An aspartate at the end of a helix sits at the heart of this site on an OsmC family peroxiredoxin from Halobacteria, where four consecutive residues of the starting nanobody hydrogen-bond to it. All structures and binding outcomes here are computed, not measured.

Target: MPVRTSEATWRGDLRDGDGDFVVGDDVFEGEFTFVSRFQEGEEGKTNPEELIGAAHASCFSMALANGLAQDEYDPERIHTTASVHLEDGAITRIELDVEAEIPEIDDETFQEYVSEAKSGCPVSQALSAVEIEANATLA

Starting nanobody: QVQLVESGGGLVQAGGSLRLSCAASGFRLRVYATAWYRQAPGKEREWVAAITGLRRTTKYADSVKGRFTISRDNAKNTVYLQMNSLKPEDTAVYYCYVNRMGEYWGQGTQVTVSA

Folding the sequences together gives this model.
């Protein structure tokens, strides 16, 4: 398995400084500041919690698709929203809200695959200290 | 930690039977396809049989259809391969395999079928 690289550069102190990051080999980049992370946000800027959320939503969606496809379901669309909670200096909880379009699956079966994807996705395993909830709906 | 452990191999005469087991730990097999592969000396590893997740669809290579049966016991988190009417050409190391956001192989169990 290849090793993946991302980088970030910060300038200045925490409250008045600014940072930028690059994902992979110039795949995309962004900016982050104290305001974008700890206050009401800044247009066009992000924060580490949103990056974790994107990673988690992506990984979860891939894990769910993997389980379903192996059982010959055809996941036409999986949409996952991750809500990442930063409390007193720690990421404590992530809520995954999932909407999926999958032909010929009943809800009970779908929920079994969601439960496995929640625990089996590599990002969930890396975040084992975080409380993770998954709420999933068939469209 | 994900682990697959095969057992049940051994020496058997042609026409005999063996039952292989693949016990999984660290995750539940019931939502994943589990496959058996085998590799004879000097040959490439070849697919033998598979059972899917909750649907439990079974599939077999043509060379073993009618002779081998794959099944899963969810309570024991174990997949079985019942091998009947064994032939010398079934001699191989048998491996179980799962793809759970990565490939997992067991260590293999030797099956030897004597003429």
């Amino acid at each position: 398995m290849p090793v993946r690289t991302s980088e970030a550069t910060w300038r200045g102190d925490l409250r008045d400084g600014d940072g930028d990051f690059v994902v992979g080999d110039d795949v995309f980049e962004g900016e982050f500041t104290f305001v974008s992370r700890f206050q009401e946000g800044e247009e066009g800027k992000t924060n580490p919690e949103e990056l974790i959320g994107a990673a988690h939503a992506s990984c979860f969606s891939m894990a769910l698709a993997n389980g379903l496809a192996q059982d010959e379901y055809d996941p036409e669309r999986i949409h996952t929203t991750a809500s990442v909670h930063l409390e007193d200096g720690a990421i404590t909880r992530i809520e995954l809200d999932v909407e999926a379009e999958i032909p010929e699956i009943d809800d009970e079966t779908f929920q079994e695959y969601v439960s496995e994807a929640k625990s089996g996705c590599p990002v969930s395993q890396a975040l084992s200290a975080v409380e993770i909830e998954a709420n999933a709906t068939l469209a | 930690q994900v682990q697959l452990v095969e057992s049940g191999g051994g020496l058997v005469q042609a026409g005999g039977s063996l039952r292989l087991s693949c016990a999984a730990s660290g995750f539940r097999l019931r939502v994943y396809a589990t496959a058996w592969y085998r590799q004879a000396p000097g040959k490439e590893r070849e697919w033998v049989a598979a059972i899917t997740g909750l649907r439990r669809t079974t599939k077999y290579a043509d060379s073993v259809k009618g002779r081998f049966t794959i099944s899963r016991d969810n309570a024991k988190n174990t997949v079985y391969l019942q091998m009947n009417s064994l032939k010398p050409e079934d001699t191989a190391v048998y491996y179980c395999y799962v793809n759970r956001m990565g490939e997992y192989w067991g260590q293999g169990t030797q099956v030897t079928v004597s003429a």

That aspartate is target D71. Numbering runs sequentially along each chain, not by an antibody scheme. Every swap is in the binder, and each variant faces the reference, the best design so far.

## Variant 1

Problem: Would I regret ordering T52Q with N99H?

Solution: Probably; predicted binding gets far worse. Binder T52 in CDR2 hydrogen-bonds to target D71, and binder N99 in CDR3 makes backbone hydrogen bonds to target N66 and Q70. Larger side chains may crowd these spots, but the variant has no reliable pose to inspect.

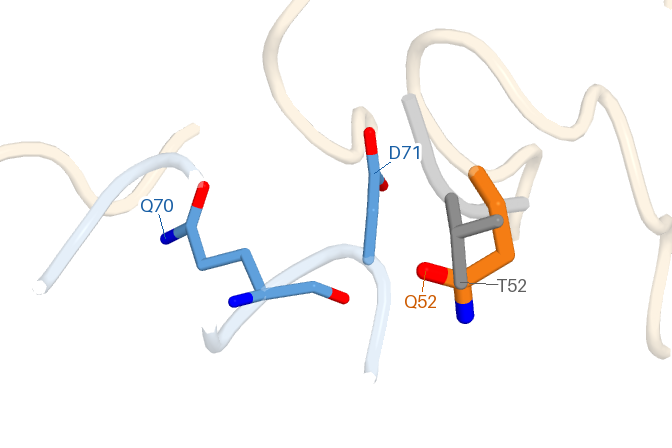
T52Q near target Q70 and D71, with the old side chain gray, the new one orange and target residues blue. The close-ups each come from a single predicted structure, whose polar contacts are dashed; the description keeps to bonds found in a majority of the models.

## Variant 2

Problem: Do G53D and R56P improve binding?

Solution: No, predicted binding is far worse, with no dependable pose. Binder G53 bonds through its backbone to target D71, which binder R56 only grazes. Aspartate may repel D71, or proline may distort CDR2.

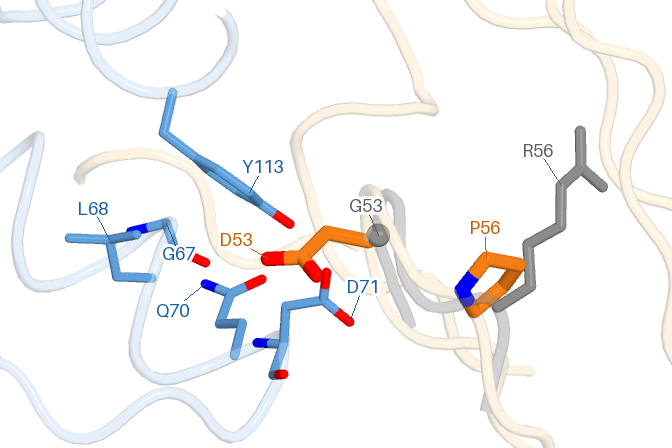
G53D and R56P overlaid on the reference pose, near target Q70, D71 and Y113.

## Variant 3

Problem: Quick check on G53R with R55M: gain, loss, or wash?

Solution: A large predicted loss, with uncertain docking. Binder R55 hydrogen-bonds to target D71, E72 and Y73. Methionine lacks its charge and side-chain donors, while arginine may not fit in the glycine's space.

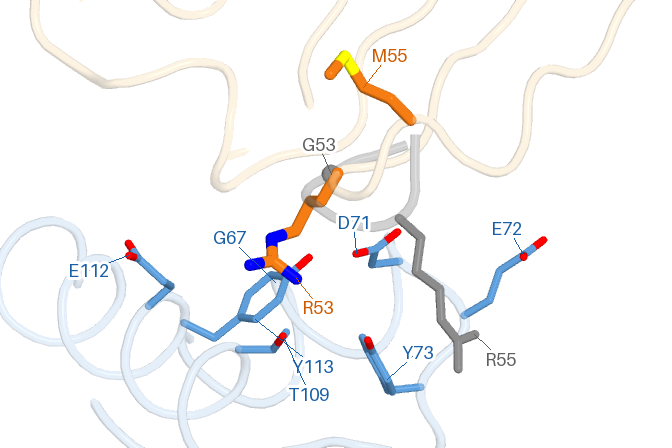
G53R and R55M overlaid on the reference pose, near target D71, E72 and Y73.

## Variant 4

Problem: Do Y32H, T52D and L54M leave binding better or worse?

Solution: Far worse, as modelled, and no clear pose emerges. Binder Y32 in CDR1 hydrogen-bonds to target E116, and binder L54 rests against target T109, E112 and Y113. Either contact could suffer, and T52D would put an acid beside target D71.

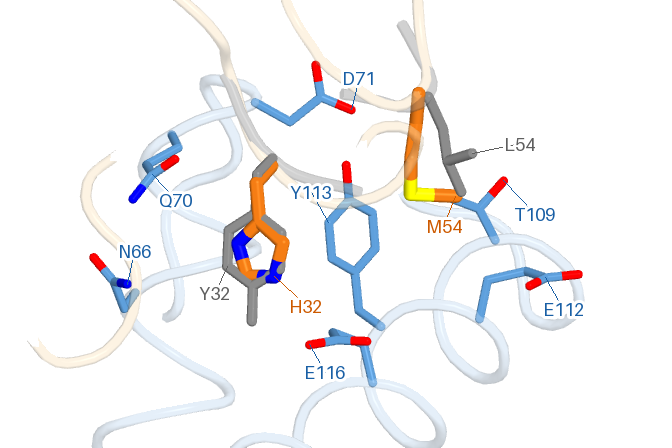
L54M and Y32H overlaid on the reference pose, near target E112, Y113 and E116.

## Variant 5

Problem: Would I regret ordering L54F with N99P?

Solution: Probably; predicted binding gets worse and the placement is unreliable. Phenylalanine may be too bulky beside target Y113, and proline removes a backbone donor near target N66 and Q70.

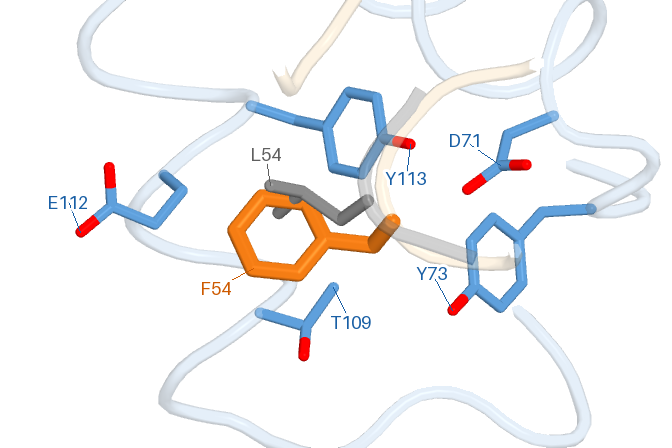
L54F near target T109, E112 and Y113.

## Variant 6

Problem: Do R30K, A33L and L54K improve binding?

Solution: Yes, predicted binding improves, and this becomes the reference. Binder K30 keeps the salt bridge to target E112. Binder L33 keeps the backbone bond and packing at target Q70, with a larger nonpolar side chain. Binder K54 packs as leucine did, and its charged tip also pairs with target E112, which binder V31 now touches. No single swap can take the credit.

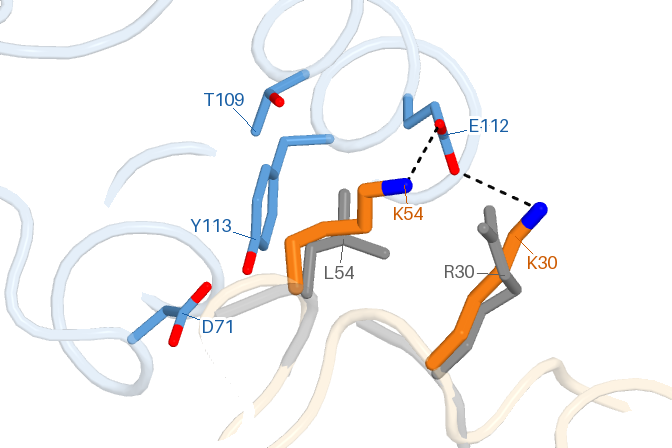
L54K and R30K near target T109, E112 and Y113.

## Variant 7

Problem: R55V, K59D and R100N: gain, loss, or wash?

Solution: A large predicted loss, leaving no trustworthy pose. In the reference, binder R55, K59 and R100 form salt bridges with target E104, E72 and E116, respectively. Removing three positive charges and adding a negative one probably suits this acidic surface poorly.

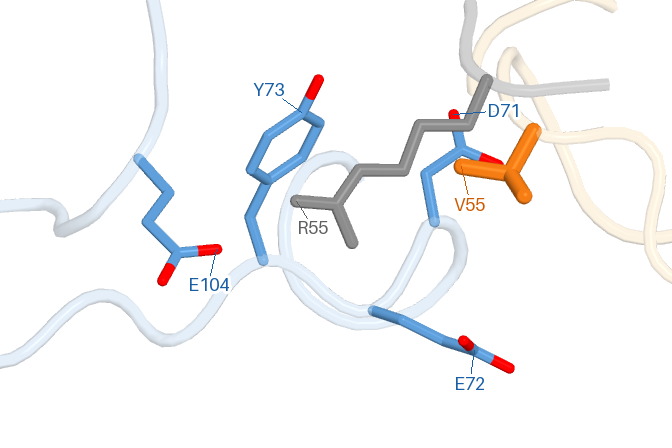
R55V near target D71, E72, Y73 and E104.

## Variant 8

Problem: Do K54L and R100Y leave binding better or worse?

Solution: Worse, by prediction. The salt bridges to target E112 and E116 from these positions disappear, and binder Y32 also lets go of E116. Binder Y100 reaches target G120 and Q125, and binder R28 pairs with target E116, but these gains apparently do not compensate.

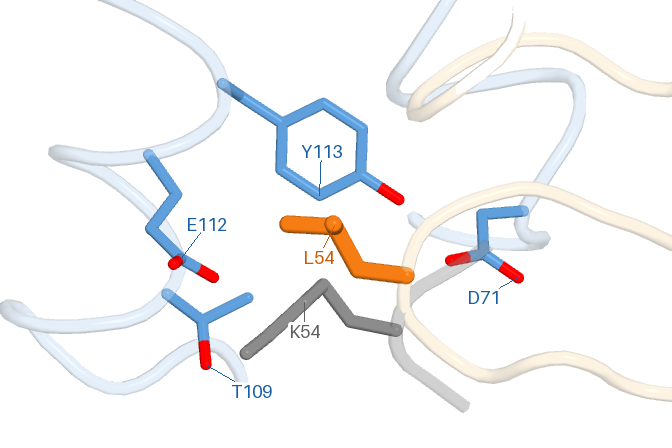
K54L near target D71, T109, E112 and Y113.

## Variant 9

Problem: Would I regret ordering K54L alone?

Solution: Not really; predicted binding is about unchanged, and the reference keeps K54. Leucine loses the bridge to target E112 but retains the packing and backbone bonds. That bridge therefore seems dispensable, which points to R100Y as the cause of the previous loss.

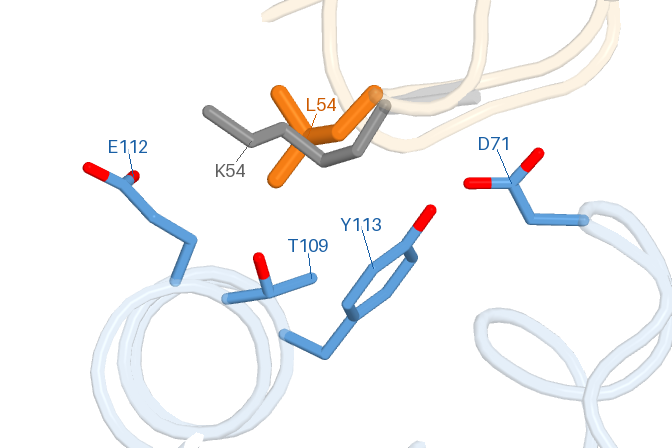
K54L beside target T109, E112 and Y113.

## Variant 10

Problem: Do Y32F, L33D and R56Q improve binding?

Solution: No, computed binding is far worse, without a settled pose. Phenylalanine lacks tyrosine's hydroxyl for bonding to target E116, and aspartate puts a charge where leucine lay against target Q70. Losing binder R56 also makes the nanobody less positive. Any of these could contribute.

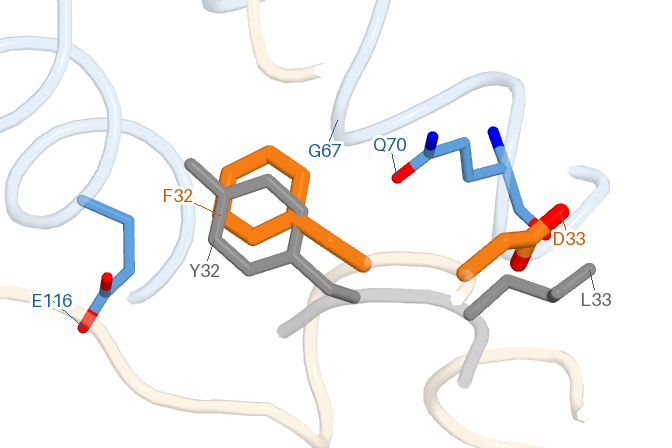
Y32F and L33D near target G67, Q70 and E116.

## Variant 11

Problem: K30N with T57F: gain, loss, or wash?

Solution: A predicted gain, and both swaps join the reference. Binder N30 gives up the salt bridge to target E112, while binder F57 in CDR2 lies against target E72, which threonine only brushed. Binder N99 also gains a backbone bond to target N66. The ring's broader surface is a plausible cause, though it is not tested alone.

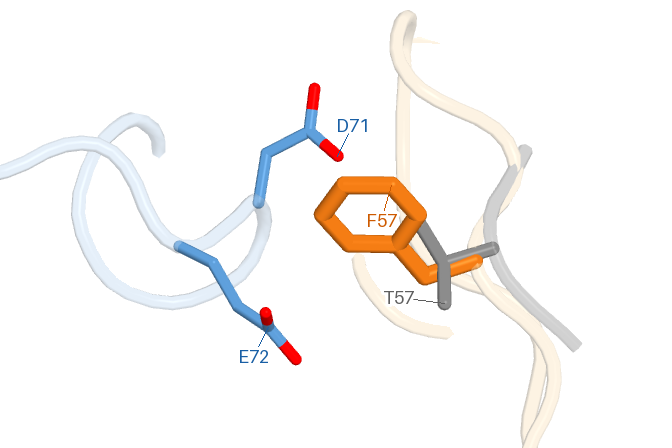
T57F near target D71 and E72.

## Variant 12

Problem: Do F27S, Y32H and R55L leave binding better or worse?

Solution: Far worse in the prediction, with doubtful docking. Binder F27 hardly meets the target, but binder Y32 bonds to target E116, and binder R55 engages target D71, E72, Y73 and E104. Leucine cannot form arginine's salt bridge, and histidine may fall short of tyrosine's reach.

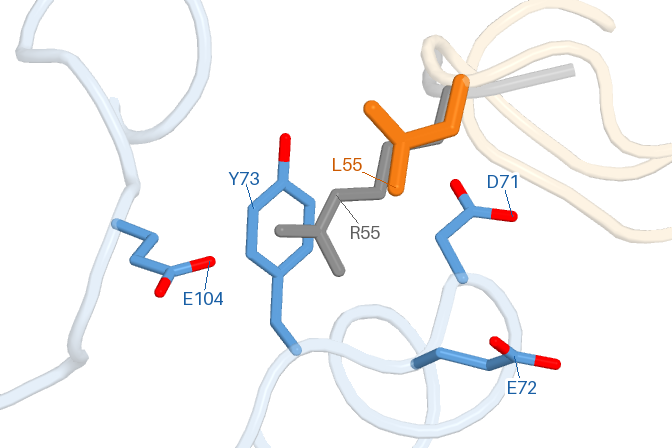
R55L near target D71, E72, Y73 and E104.

## Variant 13

Problem: Would I regret ordering V31T?

Solution: No, it improves predicted binding and becomes the reference. Binder T31 in CDR1 still nestles against target E112 and Y113, but no longer against E116. A hydroxyl may suit these acidic surroundings better than a methyl, though the contacts do not explain the gain.

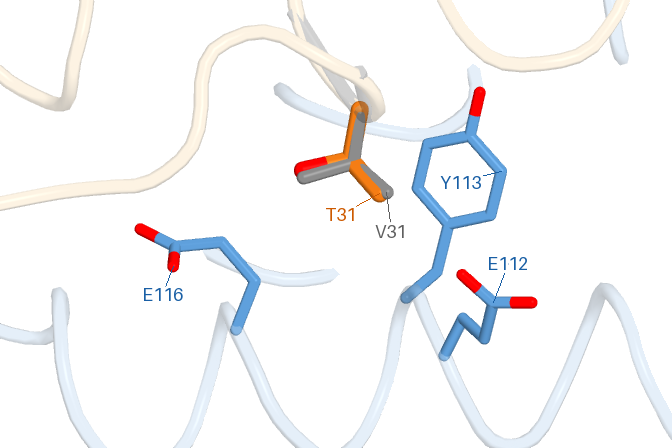
V31T near target E112, Y113 and E116.

## Variant 14

Problem: Do R28N, L29A and N30K improve binding?

Solution: No, they are roughly neutral as modelled, so the reference stays. Binder R28 and L29 have no steady contacts to lose. Binder K30 restores the bridge to target E112, and binder R100 gains a bond to target S119, without evident benefit. This stretch of CDR1 seems tolerant.

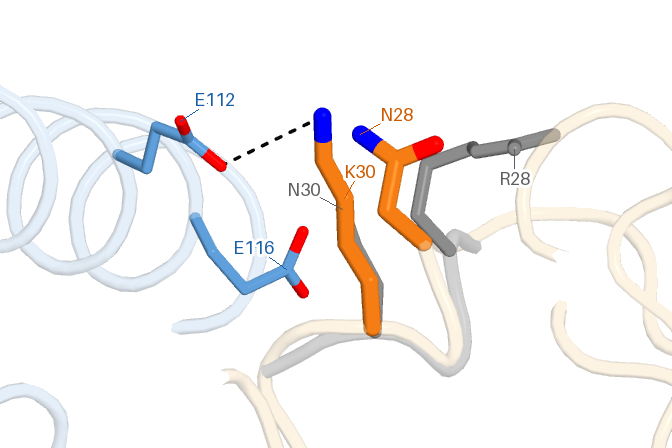
N30K and R28N near target E112 and E116.

## Variant 15

Problem: K54L, F57T and N99D: gain, loss, or wash?

Solution: A large predicted loss, with no credible pose. K54L alone was neutral earlier, so suspicion falls on removing the ring from target E72 and on placing an acid beside target N66 and Q70.

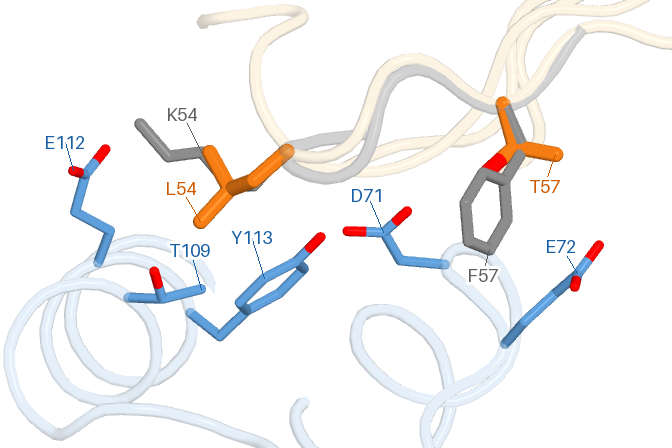
K54L and F57T overlaid on the reference pose, near target E72, E112 and Y113.

## What this target wants

The best design is variant 13, which carries R30N, V31T, A33L, L54K and T57F. It is predicted to bind far better than the start, with a confidently modelled interface.

Final nanobody: QVQLVESGGGLVQAGGSLRLSCAASGFRLNTYLTAWYRQAPGKEREWVAAITGKRRFTKYADSVKGRFTISRDNAKNTVYLQMNSLKPEDTAVYYCYVNRMGEYWGQGTQVTVSA

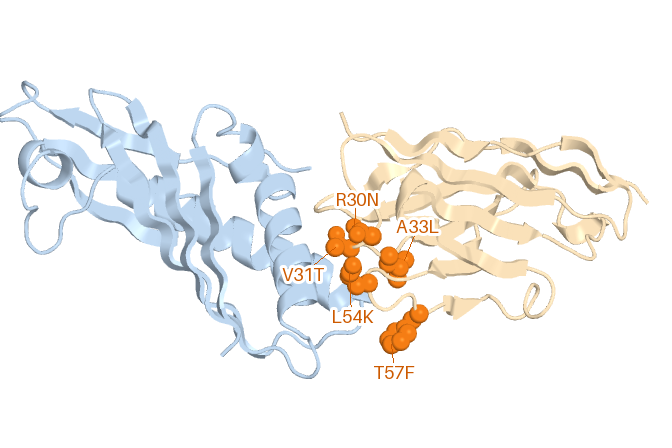
The final complex, with the target pale blue, the binder pale orange and side chains that differ from the start as orange spheres.

The predictions favor a CDR2 that grips target D71 with small T52 and G53 and a positive R55. Binder position 54 accepts lysine or leucine against target T109, E112 and Y113, while aromatic F57 and positive K59 meet target E72.

Elsewhere in the binder, they favor small, polar T31, nonpolar L33 against target Q70, and Y32 and R100 holding target E116. Binder N99 supplies backbone bonds, and binder M101, never varied, covers target M62, A63, N66 and P122. Salt bridges to target E112 appear optional.

The predictions disfavor new acids at the interface, bulk at binder positions 52 and 53, and replacing binder Y32, R55, N99 or R100. Most of these cautions come from combined swaps, so each position's share remains an inference.